The target is an ArsR family transcriptional regulator.

Target sequence: MHAYEVQAKVIKALAHPVRLRILDILREEEQCVCHITAVLGLRQPYVSQQLAILRAAGLVSARKEGLNIYYRVEDERVLALMDLVQNLVRDRVERAGGIFALPPPIGPPPSCSCPKCRARRRGKKRPKKGWRKSNA

Starting binder sequence: GEEELIKKMKKFFSEYEGYSEEYFDELVKAFKEGDEDGFFIAMGKHIFAQDEEIMEKLKNMSPEEQLKYFNKIAKEALEVFLLDMINFINQ

Predicted starting complex, target first:
């Protein structure tokens, strides 16, 4: 595969408003498709299609836990690239006298049934613990 | 049964950007025949239906070449996508 073809494949996967929103949702932590669909207000099959396109381009990864699938951005350079694009667009809009604002995230509805969202609804303050104690 | 499962698959795939009745018919044919490779190819066509470059490349490929192509560019993505579909259908 030609080097420019590989680069173009990655850039084409980013060049979609919904896929950019998915990547923003995944900035802080992994999420299930139910959570992503709830935040976007879109239907799951469409979101699953977009996630497959992102995975094929290497921009997100998937972790299976039983029947649950959690998506994440593992390479911080993907997020840095998005930041640079956003800054470029912001500069152009502001030079033209406009205001550049990203839409705020929409909180997940309580109906998402994945274990993370269920635990979040039950505990509200349950921290995500993925590390050992300092002496472990 | 089989007919109920096919209706659920149609509900899933018909919500795609770029849904194609032709590719869905290919998927159903592969499903009924137990043709795993054909099913995988049809999934790939649905997912990437809006990618003009990929779809143009496929026109010049045999089914065997299409399978190798999708395995090269999207094997894991299609496998995970299948799990998403199964989870949706079983809701």
């Amino acid at each position: 595969m030609h080097a420019y073809e590989v680069q173009a494949k990655v850039i084409k996967a980013l060049a979609h408003p919904v896929r950019l929103r998915i990547l923003d949702i995944l900035r802080e932590e992994e999420q299930c498709v139910c959570h992503i669909t709830a935040v976007l207000g879109l239907r799951q099959p469409y979101v699953s299609q977009q996630l497959a396109i992102l995975r094929a381009a290497g921009l997100v990864s998937a972790r299976k836990e039983g029947l649950n699938i959690y998506y994440r951005v593992e390479d911080e350079r993907v997020l840095a690239l998005m930041d640079l694009v956003q800054n470029l667009v912001r500069d152009r809009v502001e030079r033209a006298g406009g205001i550049f604002a990203l839409p705020p995230p929409i909180g997940p509805p309580p109906s998402c049934s994945c274990p993370k969202c269920r635990a979040r609804r039950r505990g509200k303050k349950r921290p995500k613990k993925g590390w050992r104690k300092s002496n472990a | 049964g089989e007919e109920e499962l096919i209706k659920k698959m149609k509900k899933f795939f018909s919500e795609y950007e770029g849904y194609s009745e032709e590719y869905f018919d290919e998927l159903v044919k592969a499903f009924k025949e137990g043709d795993e490779d054909g099913f995988f190819i049809a999934m790939g066509k649905h997912i990437f239906a809006q990618d003009e470059e990929i779809m143009e490349k496929l026109k010049n490929m045999s089914p065997e070449e299409q399978l190798k192509y999708f395995n090269k560019i999207a094997k894991e993505a299609l496998e995970v996508f299948l799990l998403d579909m199964i989870n949706f259908i079983n809701q």

Nothing here has been measured: all structures and effects on binding are a model's predictions.

## Mutant 1

What happens when the starting binder takes H46S in helix 3 and F88W in helix 6?

Result: The modelled interface improves, and this mutant becomes the incumbent, the design that later edits build on. Binder H46 had a backbone hydrogen bond with target Q49, which serine only grazes. W88 rests against target Q44 and P45 as phenylalanine did. Its larger ring may cover them better, but either edit could be responsible.

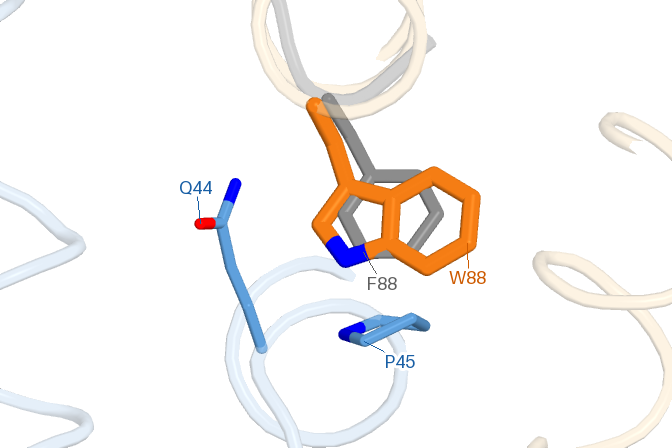
F88W beside target Q44 and P45, with the old side chain gray, the new one orange and target residues blue. In every panel, a dashed line is a polar contact in that particular model; the text goes by what most predictions agree on, which may be fewer bonds.

## Mutant 2

How does the incumbent respond to E76Y and W88L, both in helix 6?

Result: The pair is predicted to be deleterious and is dropped. Tyrosine lies against target R55 but cannot keep the salt bridge that binder E76 made. Leucine still meets target Q44 and P45, with less surface to offer, and binder L83 loses touch with target K64. The lost charge pairing and the smaller side chain are both plausible causes.

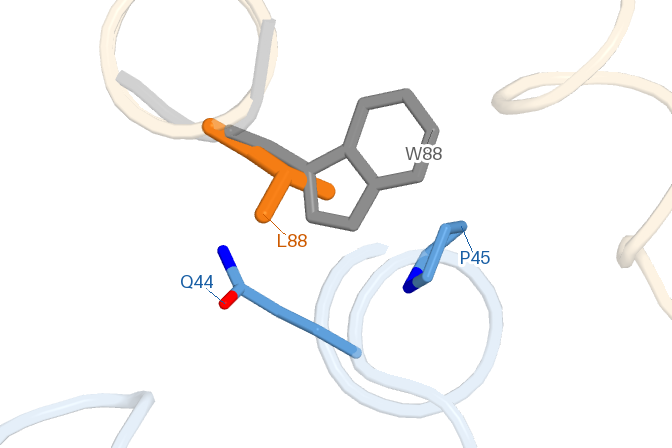
W88L next to target Q44 and P45.

## Mutant 3

What follows from I47V in the binder's helix 3, together with L83E in helix 6?

Result: The edits are predicted to be neutral, so the incumbent stays. Valine keeps the backbone hydrogen bond with target Q49 but no longer reaches A52. Glutamate exchanges leucine's packing against target K64 and I69 for a salt bridge to K64. These changes may offset each other, or each may matter little.

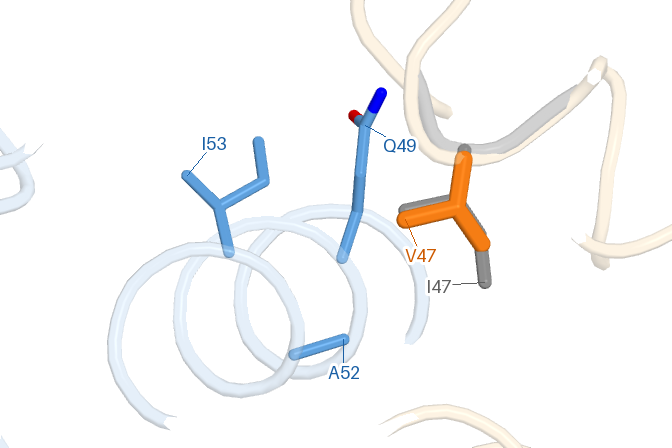
I47V with target Q49, A52 and I53.

## Mutant 4

What do F48L in the binder's helix 3 and E53A in helix 4 do?

Result: Predicted binding is about the same, and neither edit is kept. Binder F48 lay against target I53 and A56, whereas leucine just brushes A56. Removing binder E53 costs a salt bridge to target K12 but also takes a like charge away from target E5, which now pairs with binder K57. Other contacts come and go, so gains may balance losses.

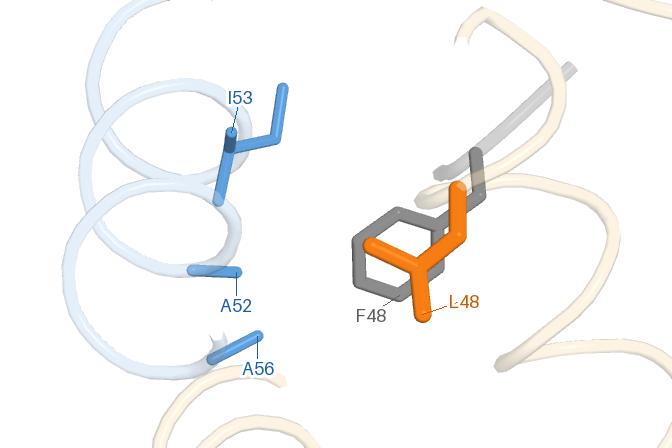
F48L near target A52, I53 and A56.

## Mutant 5

How does the binder fare with E17A, in the loop after helix 1, and I73V in helix 5?

Result: The modelled interface deteriorates sharply, and the mutant is discarded. Binder E17 hydrogen-bonded to target H16, lay against Y46 and had a backbone hydrogen bond with Q49. Binder I73 only skimmed target K9 and A56. Neither replacement holds a steady contact, and the binder shifts, losing interactions with target K12, K64 and S48. E17 had more to lose, making its removal the likelier cause.

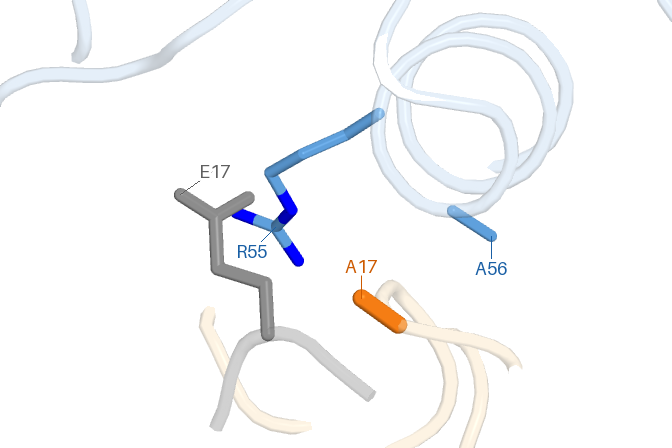
E17A with the two binders overlaid and target R55 and A56 drawn.

## Mutant 6

What is the effect of E15V in the binder's helix 1 combined with A77W in helix 6?

Result: This mutant is less likely to bind, by the model, and is set aside. Valine keeps contact with target R43 and P45 and adds Y46, but gives up the salt bridge to R43. Binder A77 nestled among target A52, R55 and A56; tryptophan retains only the A52 packing, alongside a backbone hydrogen bond with R55. Lost polarity at 15 or excess bulk at 77 could explain the decline.

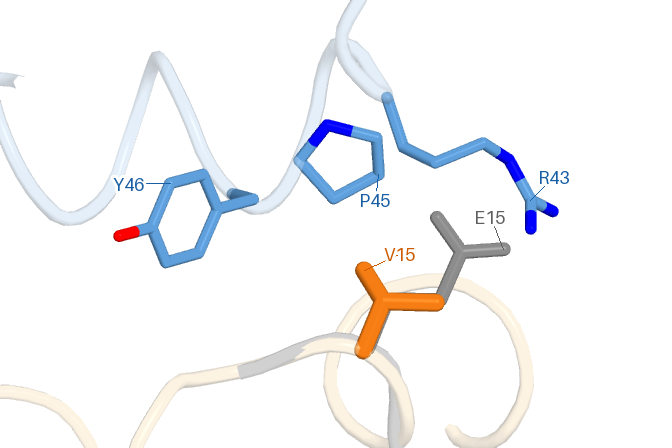
E15V beside target R43, P45 and Y46.

## Mutant 7

What comes of the neighbouring edits L83Y and D84Q in the binder's helix 6?

Result: The modelled interface holds level, leaving the incumbent in place. Tyrosine preserves the packing against target K64 and I69 and adds a hydrogen bond to the backbone of G66. Glutamine keeps aspartate's hydrogen bond to target Y71 and leans on I69 and Y71, but loses the bond to S48. Binder V80 also parts from target Y71, so the exchange looks roughly even.

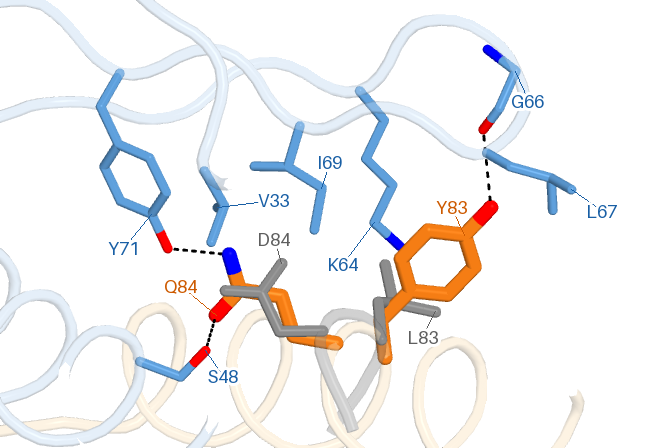
L83Y and D84Q among target S48, K64, G66, I69 and Y71.

## Mutant 8

What if L83E returns, this time with Y16L in the loop after the binder's helix 1?

Result: The combination is predicted to improve binding and becomes the incumbent. Leucine covers target P45 and Q49 as tyrosine did, while binder E83 both lies along target K64 and forms a salt bridge with it. Binder E17 gains a hydrogen bond to target Q50. Since L83E was neutral alongside I47V, the smaller residue at 16 may help the loop settle, though neither edit is tested alone.

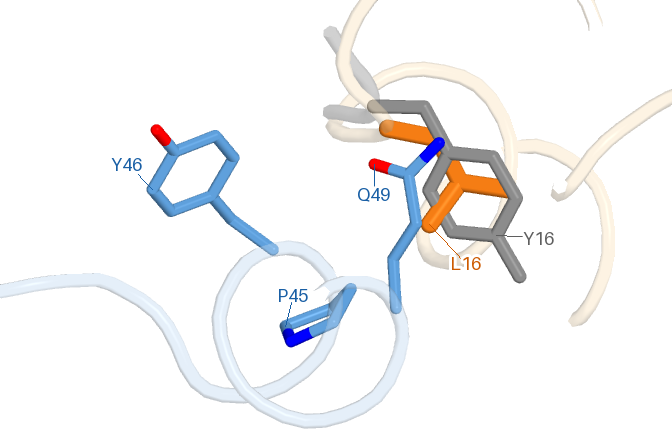
Y16L with target P45, Y46 and Q49.

## Mutant 9

How does the new incumbent take two isoleucines, E15I in helix 1 and F81I in helix 6?

Result: They are predicted to impair binding and are not retained. Like valine earlier, binder I15 touches target R43, P45 and Y46 without a salt bridge. Binder F81 spanned target S48, Q49 and A52, but isoleucine reaches only S48. The binder moves, and both salt bridges to target K12 break. Either edit may have removed an anchor.

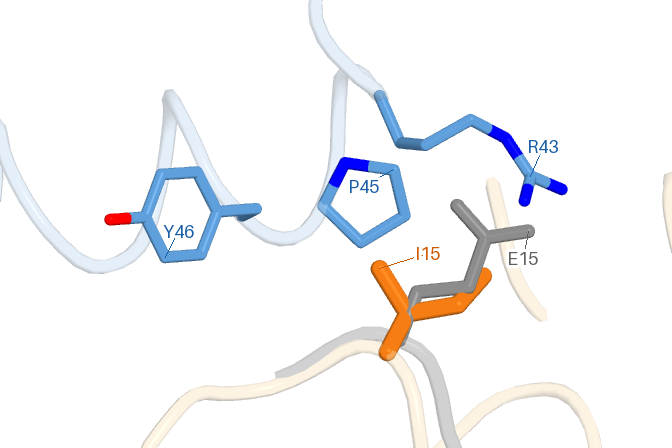
E15I near target R43, P45 and Y46.

## Mutant 10

What happens with two edits in the binder's loops, L16T and D51Y?

Result: By the model, this mutant is about as likely to bind as the incumbent, which stays. Threonine maintains leucine's contacts with target P45 and Q49. Tyrosine gives up aspartate's salt bridge to target K12 but hydrogen-bonds to R19 and rests on I53, which may compensate.

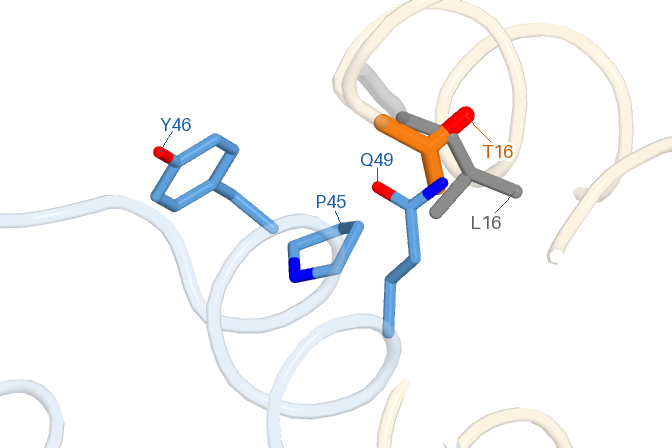
L16T beside target P45, Y46 and Q49.

## Mutant 11

Where do E17L in the binder's loop and W88K in helix 6 lead?

Result: The pair is predicted to be strongly deleterious and is rejected. The model cannot place this binder reliably, so no new contacts can be read. Leucine cannot make glutamate's side-chain hydrogen bonds to target H16 and Q50, and lysine puts a charge where a ring covered target Q44 and P45. A second large setback involving binder E17 points to that residue, although W88K may contribute.

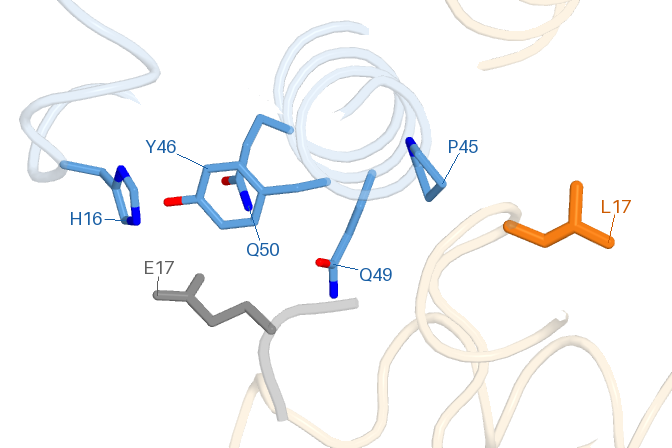
E17L overlaid on the incumbent's pose, with target H16, P45, Y46, Q49 and Q50.

## Mutant 12

What do A77D and W88F, both in the binder's helix 6, bring?

Result: The modelled interface deteriorates, so the incumbent stands. Aspartate forms a salt bridge with target R55, but it loses alanine's contact with target A52, and binder E76 loses its own bridge to R55. Phenylalanine still covers target Q44 and P45. The new acid may merely displace an existing partner while bringing charge into a snug site.

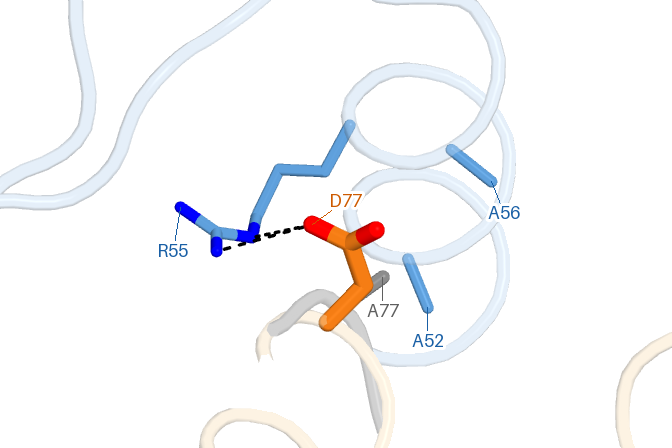
A77D among target A52, R55 and A56.

## Mutant 13

How do the adjacent edits I47Y and F48D in the binder's helix 3 play out?

Result: Binding is predicted to suffer, and both are dropped. Tyrosine retains isoleucine's contacts with target Q49 and A52 and adds I53. Aspartate finds no lasting partner, abandoning the hold that binder F48 had on target I53 and A56. As leucine at 48 was tolerated with little contact, the trouble may be a charge beside this nonpolar patch.

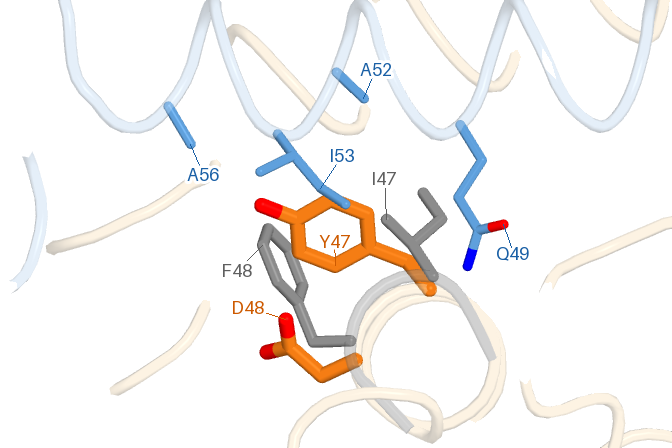
I47Y and F48D with target Q49, A52, I53 and A56.

## Mutant 14

What if the binder carries two glutamines, E15Q and L16Q, where helix 1 meets the loop?

Result: The predicted effect is neutral, and the incumbent is unchanged. Binder Q15 replaces the salt bridge to target R43 with a hydrogen bond and keeps its packing. Binder Q16 meets target P45 and Q49 as leucine did. A polar partner for R43 may therefore suffice, even without a charge.

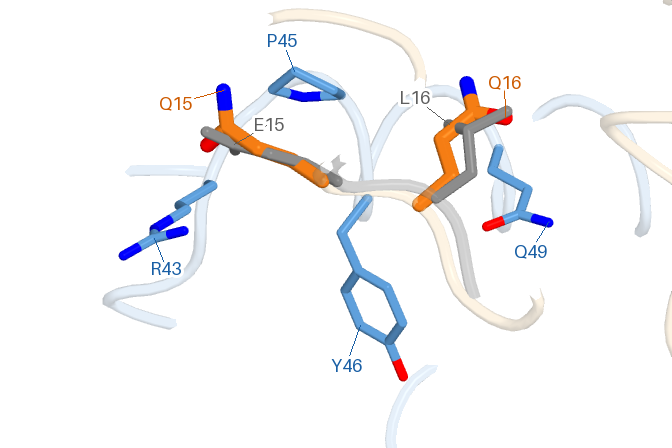
E15Q and L16Q beside target R43, P45, Y46 and Q49.

## Mutant 15

What results from D84W and N87I in the binder's helix 6?

Result: The modelled interface is no better or worse, so neither edit carries forward. Binder D84 loses hydrogen bonds with target Q44, S48 and Y71, and binder N87 loses one to the backbone of target L67. Instead, tryptophan spreads over target V33, Q44, S48 and I69, and isoleucine over L67 and I69. Packing seems able to replace hydrogen bonding here.

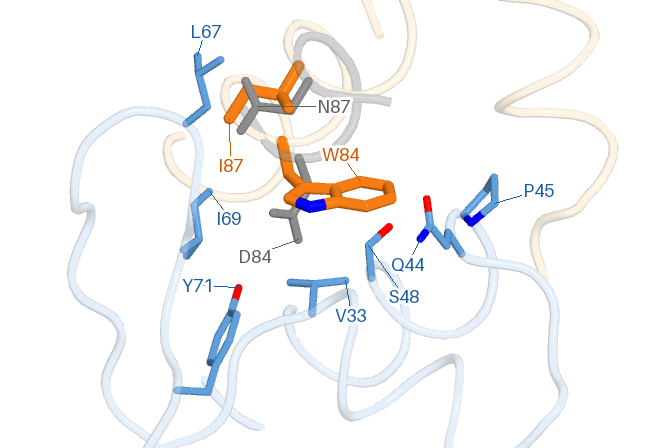
D84W and N87I among target V33, Q44, S48, L67, I69 and Y71.

## Mutant 16

How does W88F behave when paired with E15D in the binder's helix 1?

Result: Predicted binding hardly changes, and the incumbent remains. Aspartate preserves the salt bridge to target R43, and phenylalanine the contacts with target Q44 and P45. This suggests that A77D was the main liability in mutant 12, and it cautions against crediting tryptophan alone for mutant 1.

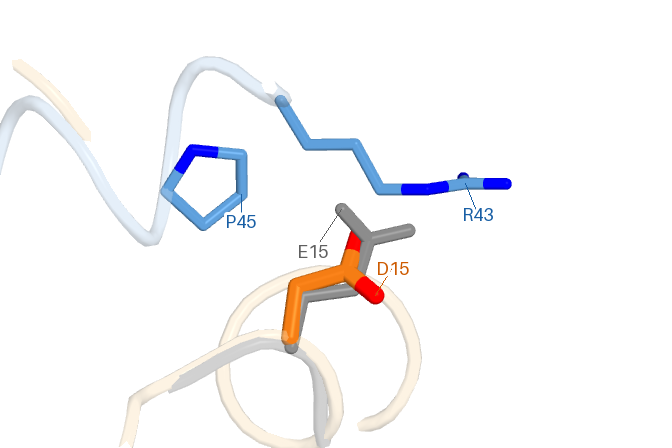
E15D next to target R43 and P45.

## Mutant 17

What happens when E15D is joined by V80F in the binder's helix 6?

Result: The pair is predicted to be neutral and is not adopted. Aspartate again pairs with target R43. Phenylalanine keeps valine's contacts with target A62 and I69 and trades Y71 for R63, suggesting that these strands accommodate a larger side chain without rewarding it.

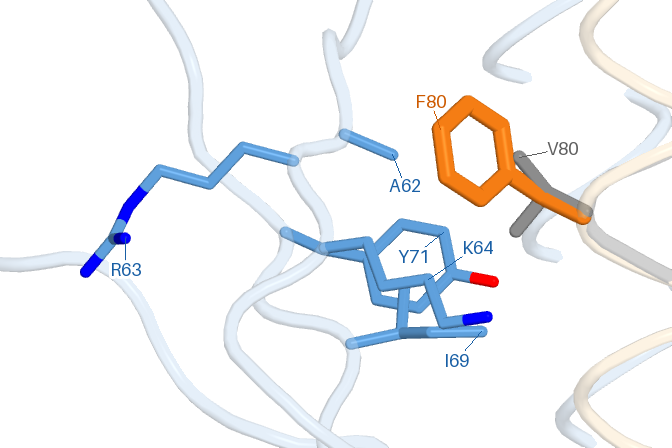
V80F against target A62, R63, K64, I69 and Y71.

## What the target wants

The best design is mutant 8, which carries Y16L, H46S, L83E and F88W and is predicted to bind far better than the starting binder.

Final binder sequence: GEEELIKKMKKFFSELEGYSEEYFDELVKAFKEGDEDGFFIAMGKSIFAQDEEIMEKLKNMSPEEQLKYFNKIAKEALEVFLEDMINWINQ

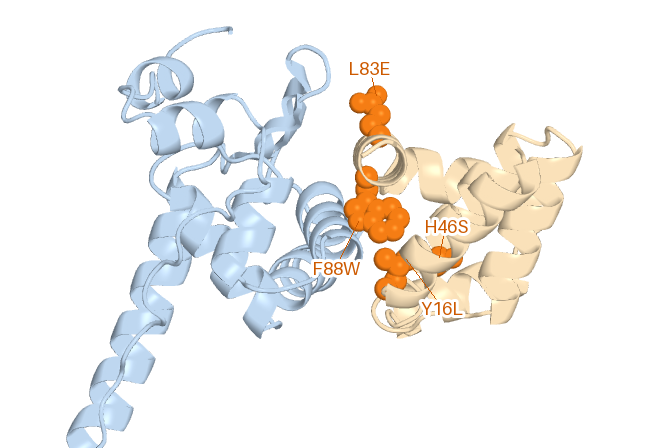
The final complex, with the target pale blue, the binder pale orange and side chains that differ from the start as orange spheres.

Because edits came in pairs, preferences at single positions are inferences. The predictions most clearly favor glutamate at binder position 17, hydrogen-bonding to target H16 and Q50. Nearby, they favor an acidic or polar residue at 15 facing target R43. Leucine at 16 covers target P45 and Q49, with threonine and glutamine tolerated.

In the binder's helix 6, they favor a small residue at 77 against target A52, R55 and A56, aromatic rings at 81 and 88 along the target helix from Q44 to A52, and glutamates at 76 and 83 opposite target R55 and K64. Positions 80, 84 and 87 accept alternative packing. Nonpolar residues at binder 47 and 48 suit target A52, I53 and A56, while binder D51 and E53 both pair with target K12, and either seems replaceable.

The predictions argue against removing binder E17, putting a branched nonpolar residue at 15, adding charge at 48, adding bulk or charge at 77, and giving up the ring at 81 or 88.